# Point mutations in a minibinder against CsgH

The target was CsgH, a chaperone of curli-like amyloid fiber formation from Oxalobacteraceae.

Target sequence: MMAADANLQVWLDTQANMGQTLLVPYVKTVTDRQINFRLDVIQRGSGGTSRISQQGLVKAMAKAPTSLGRVALGVQGNSECSIELELKENGAELGVYHFDCPR

Starting binder sequence: VNNSIYIEYEFPTKEAFEEALKAIKSLPFKIKKEDGNTYEFEIGGIEIEMRVDGIVIELRFYQ

All structures and binding outcomes described here were computational predictions, and none was measured experimentally.

## 1. Candidate Y6F

Y6F left the predicted interaction undisturbed, and the starting design remained the incumbent. In the binder's first strand, both aromatic residues formed a backbone hydrogen bond with target S53 and rested against it, so the tyrosine hydroxyl appeared dispensable in this design.

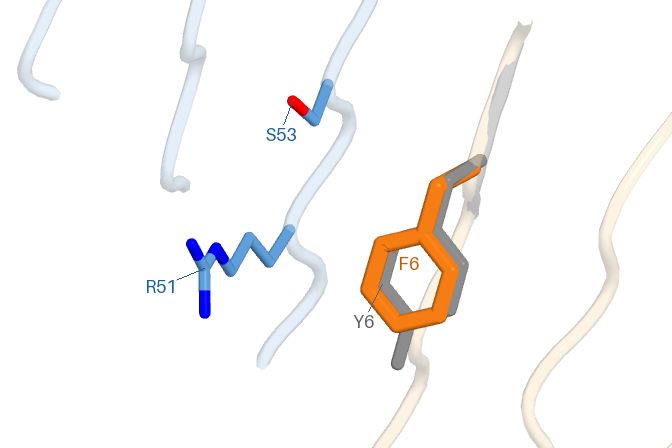
Y6F beside target R51 and S53, with the old side chain in gray, the new one in orange and target residues in blue. The close-ups each come from a single predicted structure, whose polar contacts are dashed; the text follows the consensus of the predictions, so the two can differ.

## 2. Candidate E10V

The E10V variant was expected to bind as well as the incumbent. Further along the same strand, valine preserved the backbone hydrogen bond to target T49, which required no particular side chain. Binder Y9 also settled against target G47, without evident benefit.

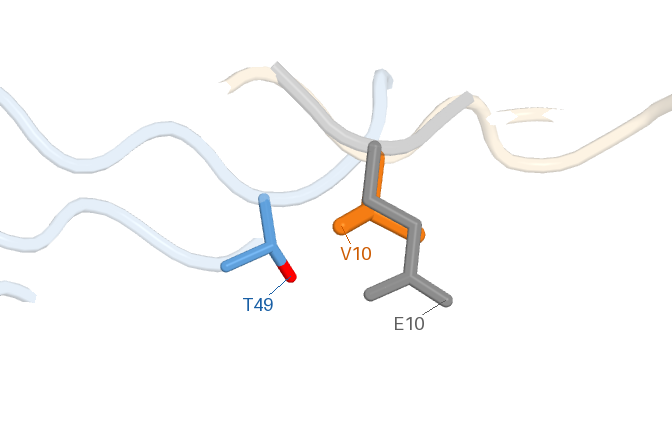
E10V shown with target T49.

## 3. Candidate Y9E

Carrying Y9E, the binder was predicted to bind like the incumbent. Tyrosine had donated a hydrogen bond to the backbone of target G47 and lain across G48, T49 and S50. Glutamate touched only S50 but formed a hydrogen bond with it, which may have offset the losses.

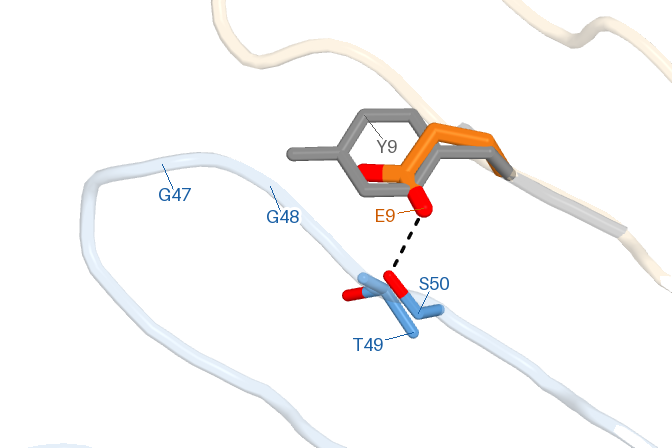
Y9E alongside target G47, G48, T49 and S50.

## 4. Candidate S4A

The computed outcome of S4A for engagement of the target was no change. Near the start of the binder's strand, serine and alanine made the same backbone hydrogen bond with target Q55, suggesting that the hydroxyl contributed little.

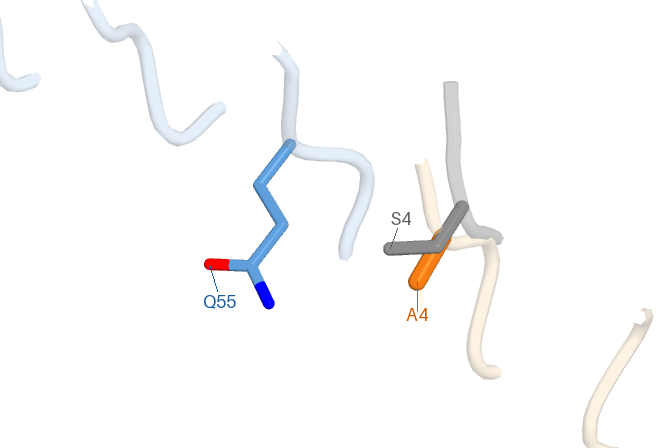
S4A next to target Q55.

## 5. Candidate E8P

Per the model, E8P probably lowered affinity sharply. Glutamate had paired through its backbone with target R51 in the middle of the strand, whereas the mutant could not be placed reliably on the target. Proline lacks an amide hydrogen and restricts backbone geometry, so it likely disrupted the strand pairing.

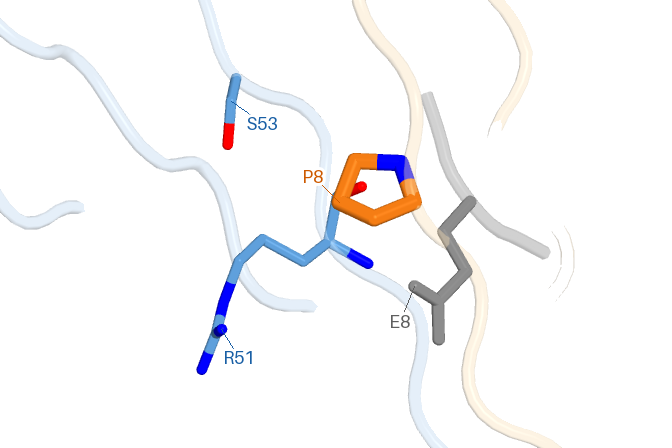
E8P with target R51 and S53.

## 6. Candidate I5V

With I5V, the modelled interaction was essentially intact. Isoleucine had leaned against target Q54, while the shorter valine only grazed S53 and Q54. Close contact from this strand position therefore seemed to matter little.

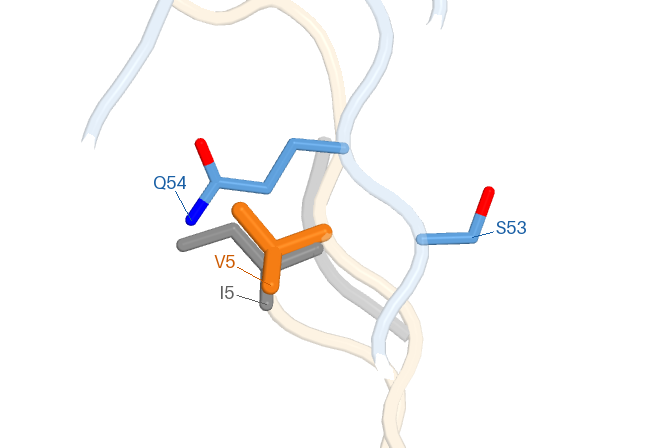
I5V near target S53 and Q54.

## 7. Candidate E10M

The E10M variant was predicted to hold the target as tightly as the incumbent. Methionine kept the backbone hydrogen bond to target T49 and laid its flexible side chain against that residue, but the added contact brought no apparent advantage.

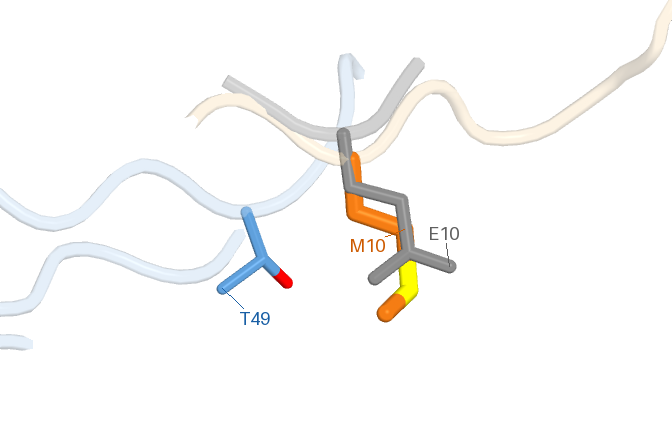
E10M beside target T49.

## 8. Candidate Y9H

Carrying Y9H, the binder bound better in the prediction, and this candidate became the incumbent. Like tyrosine, histidine formed a hydrogen bond to the backbone of target G47 and lay against G48 and T49. It added hydrogen bonds to the T49 backbone and to S50. Its compact ring, able to donate and accept hydrogen bonds, plausibly suited the exposed polar groups where the target's glycine-rich loop entered a strand.

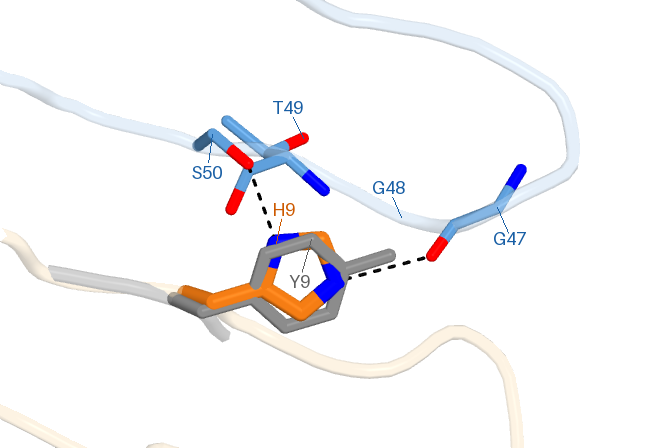
Y9H with target G47, G48, T49 and S50.

## 9. Candidate H9L

The predicted outcome of H9L for target engagement was a loss, and H9 was retained. Leucine rested against target S50 alone, giving up the hydrogen bonds to G47, T49 and S50. Tyrosine and glutamate had each supplied part of that bonding, so the series suggested that polar interactions mattered here.

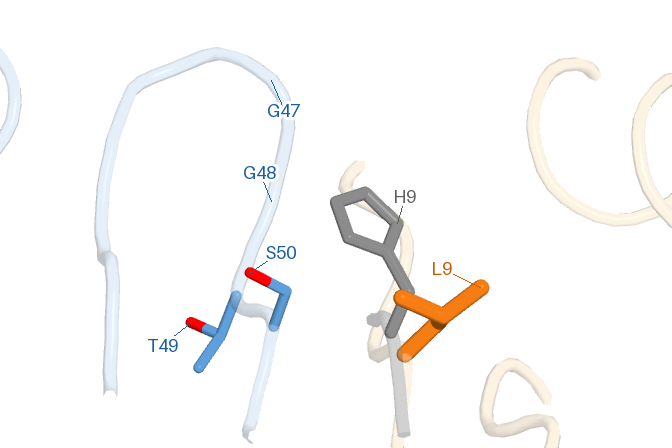
H9L beside target G47, G48, T49 and S50.

## 10. Candidate N2L

According to the model, N2L probably did not alter affinity. In the binder's N-terminal loop, asparagine and leucine both merely brushed target Q55 and G56, apparently too peripheral for their difference in polarity to count.

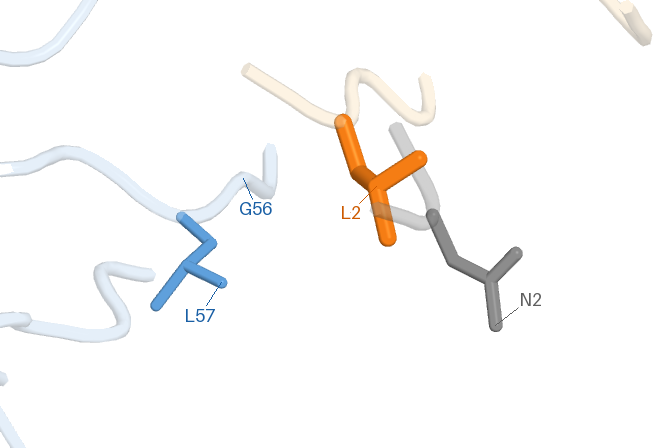
N2L near target G56 and L57.

## 11. Candidate S4N

S4N neither reinforced nor undermined the computed interaction. In the H9 incumbent, serine had a further hydrogen bond to target Q55 besides the backbone pairing. Asparagine kept only the pairing, again suggesting that the serine hydroxyl was expendable.

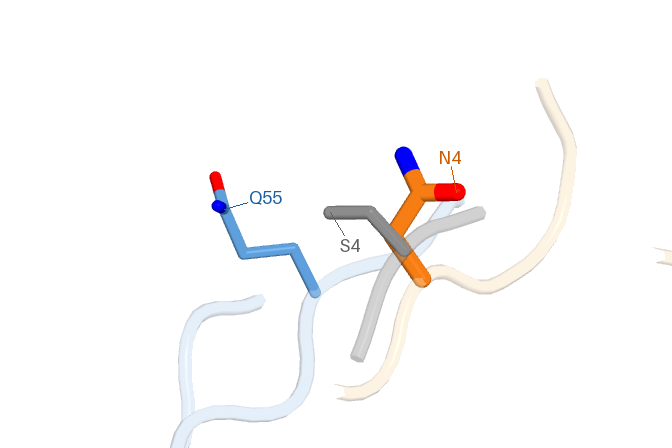
S4N shown with target Q55.

## 12. Candidate P12Y

The P12Y variant was expected to bind far less tightly than the incumbent. Proline, in the loop following the binder's first strand, had sat against target G47, and with tyrosine the model found no dependable binding arrangement. The bulky ring may have crowded the target's loop, or the binder's own loop may have needed proline's rigidity.

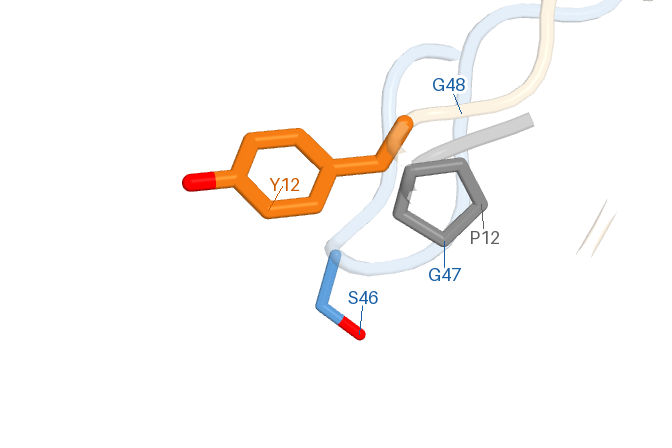
P12Y with target S46, G47 and G48.

## 13. Candidate P12L

With P12L in place, the binder was predicted to bind worse than the incumbent, which kept its proline. Leucine spread its contact beyond target G47 to S46 and G48, yet the wider footprint did not help. Both replacements were larger and less constrained than proline, suggesting that a compact, rigid residue fitted this site best.

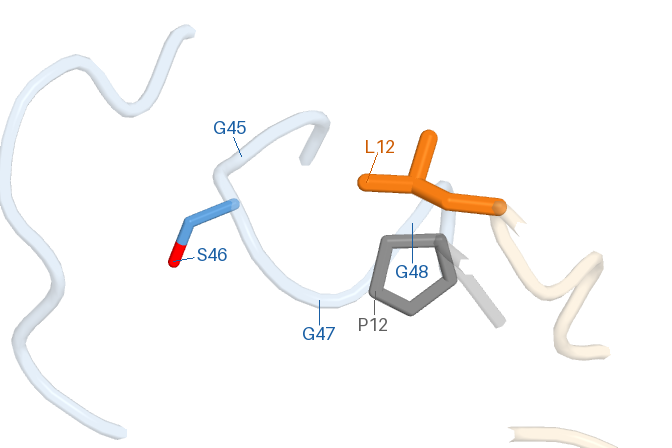
P12L against target G45, S46, G47 and G48.

## 14. Candidate E10Q

For modelled engagement of the target, E10Q amounted to no change. Glutamine maintained the backbone hydrogen bond to target T49. Nearby, the incumbent's salt bridge between binder E8 and target R51 disappeared, implying that this charge pair was not essential at this stage.

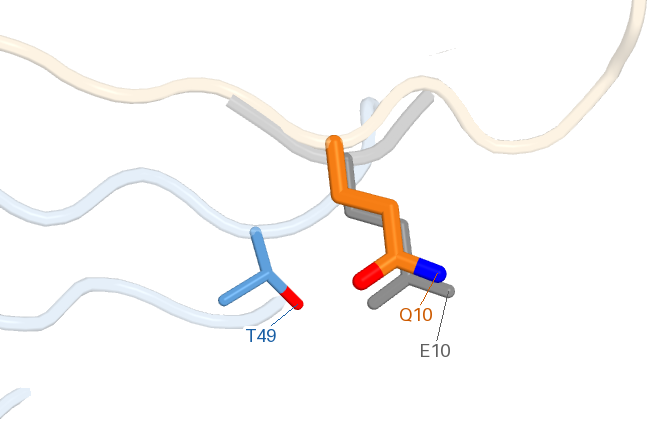
E10Q next to target T49.

## 15. Candidate I7M

Per the model, I7M probably left affinity where it was. Isoleucine and methionine both nestled against target I52 from the middle of the binder's strand. This hydrophobic contact appeared to accept either a branched or an unbranched nonpolar side chain.

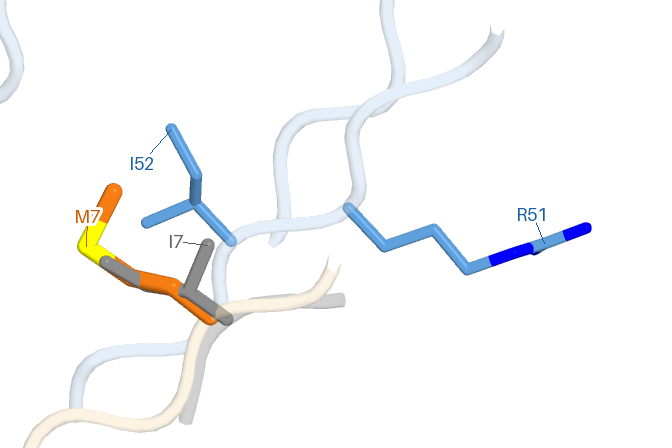
I7M beside target R51 and I52.

## 16. Candidate I5M

The predicted interaction was undisturbed by I5M. Methionine exchanged isoleucine's close contact with target Q54 for glancing ones with I52, S53 and Q54. As with valine, a looser fit seemed to cost nothing.

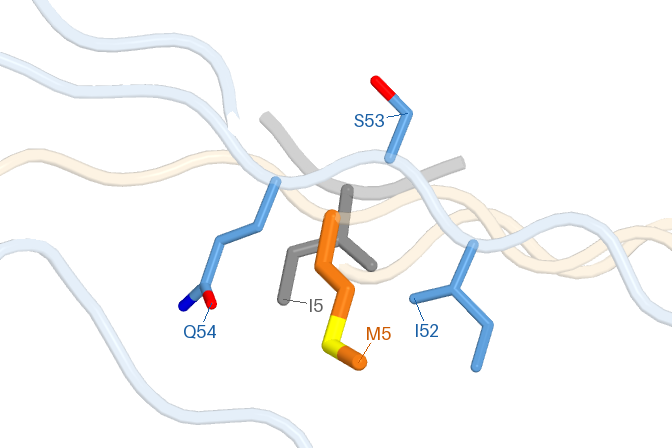
I5M alongside target I52, S53 and Q54.

## 17. Candidate S4K

The S4K variant was expected to bind far more tightly than the incumbent, and replaced it, with H9 carried forward. Lysine preserved the backbone pairing with target Q55 but lost serine's additional hydrogen bond, so its contacts did not explain the gain. Because alanine and asparagine had been neutral, lysine's length or positive charge might have been responsible.

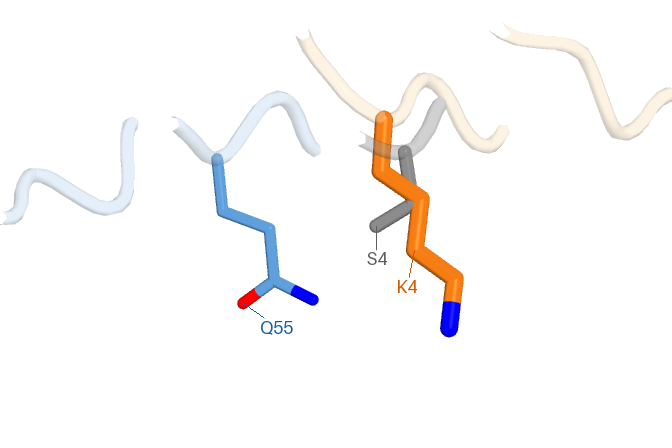
S4K with target Q55.

## 18. Candidate E10L

Carrying E10L, the binder was predicted to bind much worse than the new incumbent, and E10 was kept. The backbone hydrogen bond to target T49 survived, leaving no explanation in the contacts. Valine, methionine and glutamine had been tolerated, but only in designs lacking K4, so the effect of leucine could not be separated from that of the changed background.

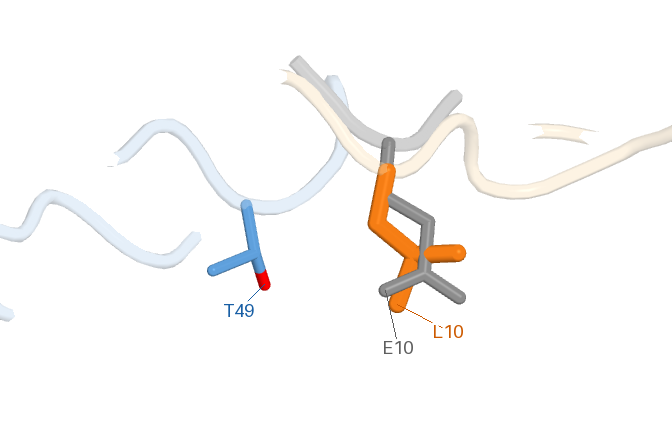
E10L beside target T49.

## 19. Candidate Y6F

The computed outcome of Y6F on this incumbent was a large loss, and Y6 was retained. Phenylalanine kept the backbone hydrogen bond to target S53 and even added contact with that residue, so the contacts did not account for the decline. The same mutation had been neutral in the starting design, suggesting that its effect depended on the surrounding sequence.

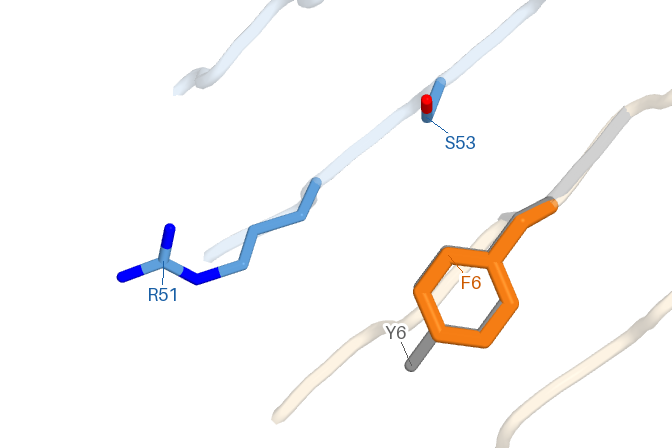
Y6F near target R51 and S53.

## The final design and the target's preferences

The best design combined Y9H and S4K. It was predicted to bind far better than the starting design, and its interface was modelled with confidence.

Final binder sequence: VNNKIYIEHEFPTKEAFEEALKAIKSLPFKIKKEDGNTYEFEIGGIEIEMRVDGIVIELRFYQ

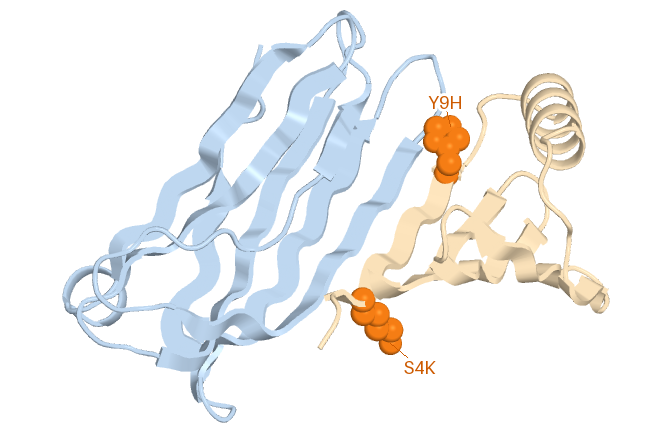
The final complex, with the target in pale blue, the binder in pale orange and side chains differing from the start as orange spheres.

The predictions favored a binder strand running antiparallel to the target's T49 to Q55 strand. Backbone hydrogen bonds joined binder K4, Y6, E8 and E10 to target Q55, S53, R51 and T49, respectively. Binder I7 provided a nonpolar partner for target I52 and I5 lay against Q54; methionine was tolerated at both positions, as was valine at position 5. In the final model, binder N3 also touched target F37 and E8 formed a salt bridge with target R51, although neither contact was shown to be necessary.

The clearest modelled side-chain preferences lay toward the ends of the binder's strand. Position 9 favored histidine, a compact polar residue able to hydrogen-bond with target G47 and S50. Position 12 favored proline against target G47, and position 4 favored lysine, for reasons that remained unresolved.

The predictions argued against proline at position 8 within the paired strand, leucine at position 9, and bulkier residues at position 12. Once K4 and H9 were both present, they also favored keeping Y6 over phenylalanine and E10 over leucine, even though those positions had appeared permissive in earlier designs.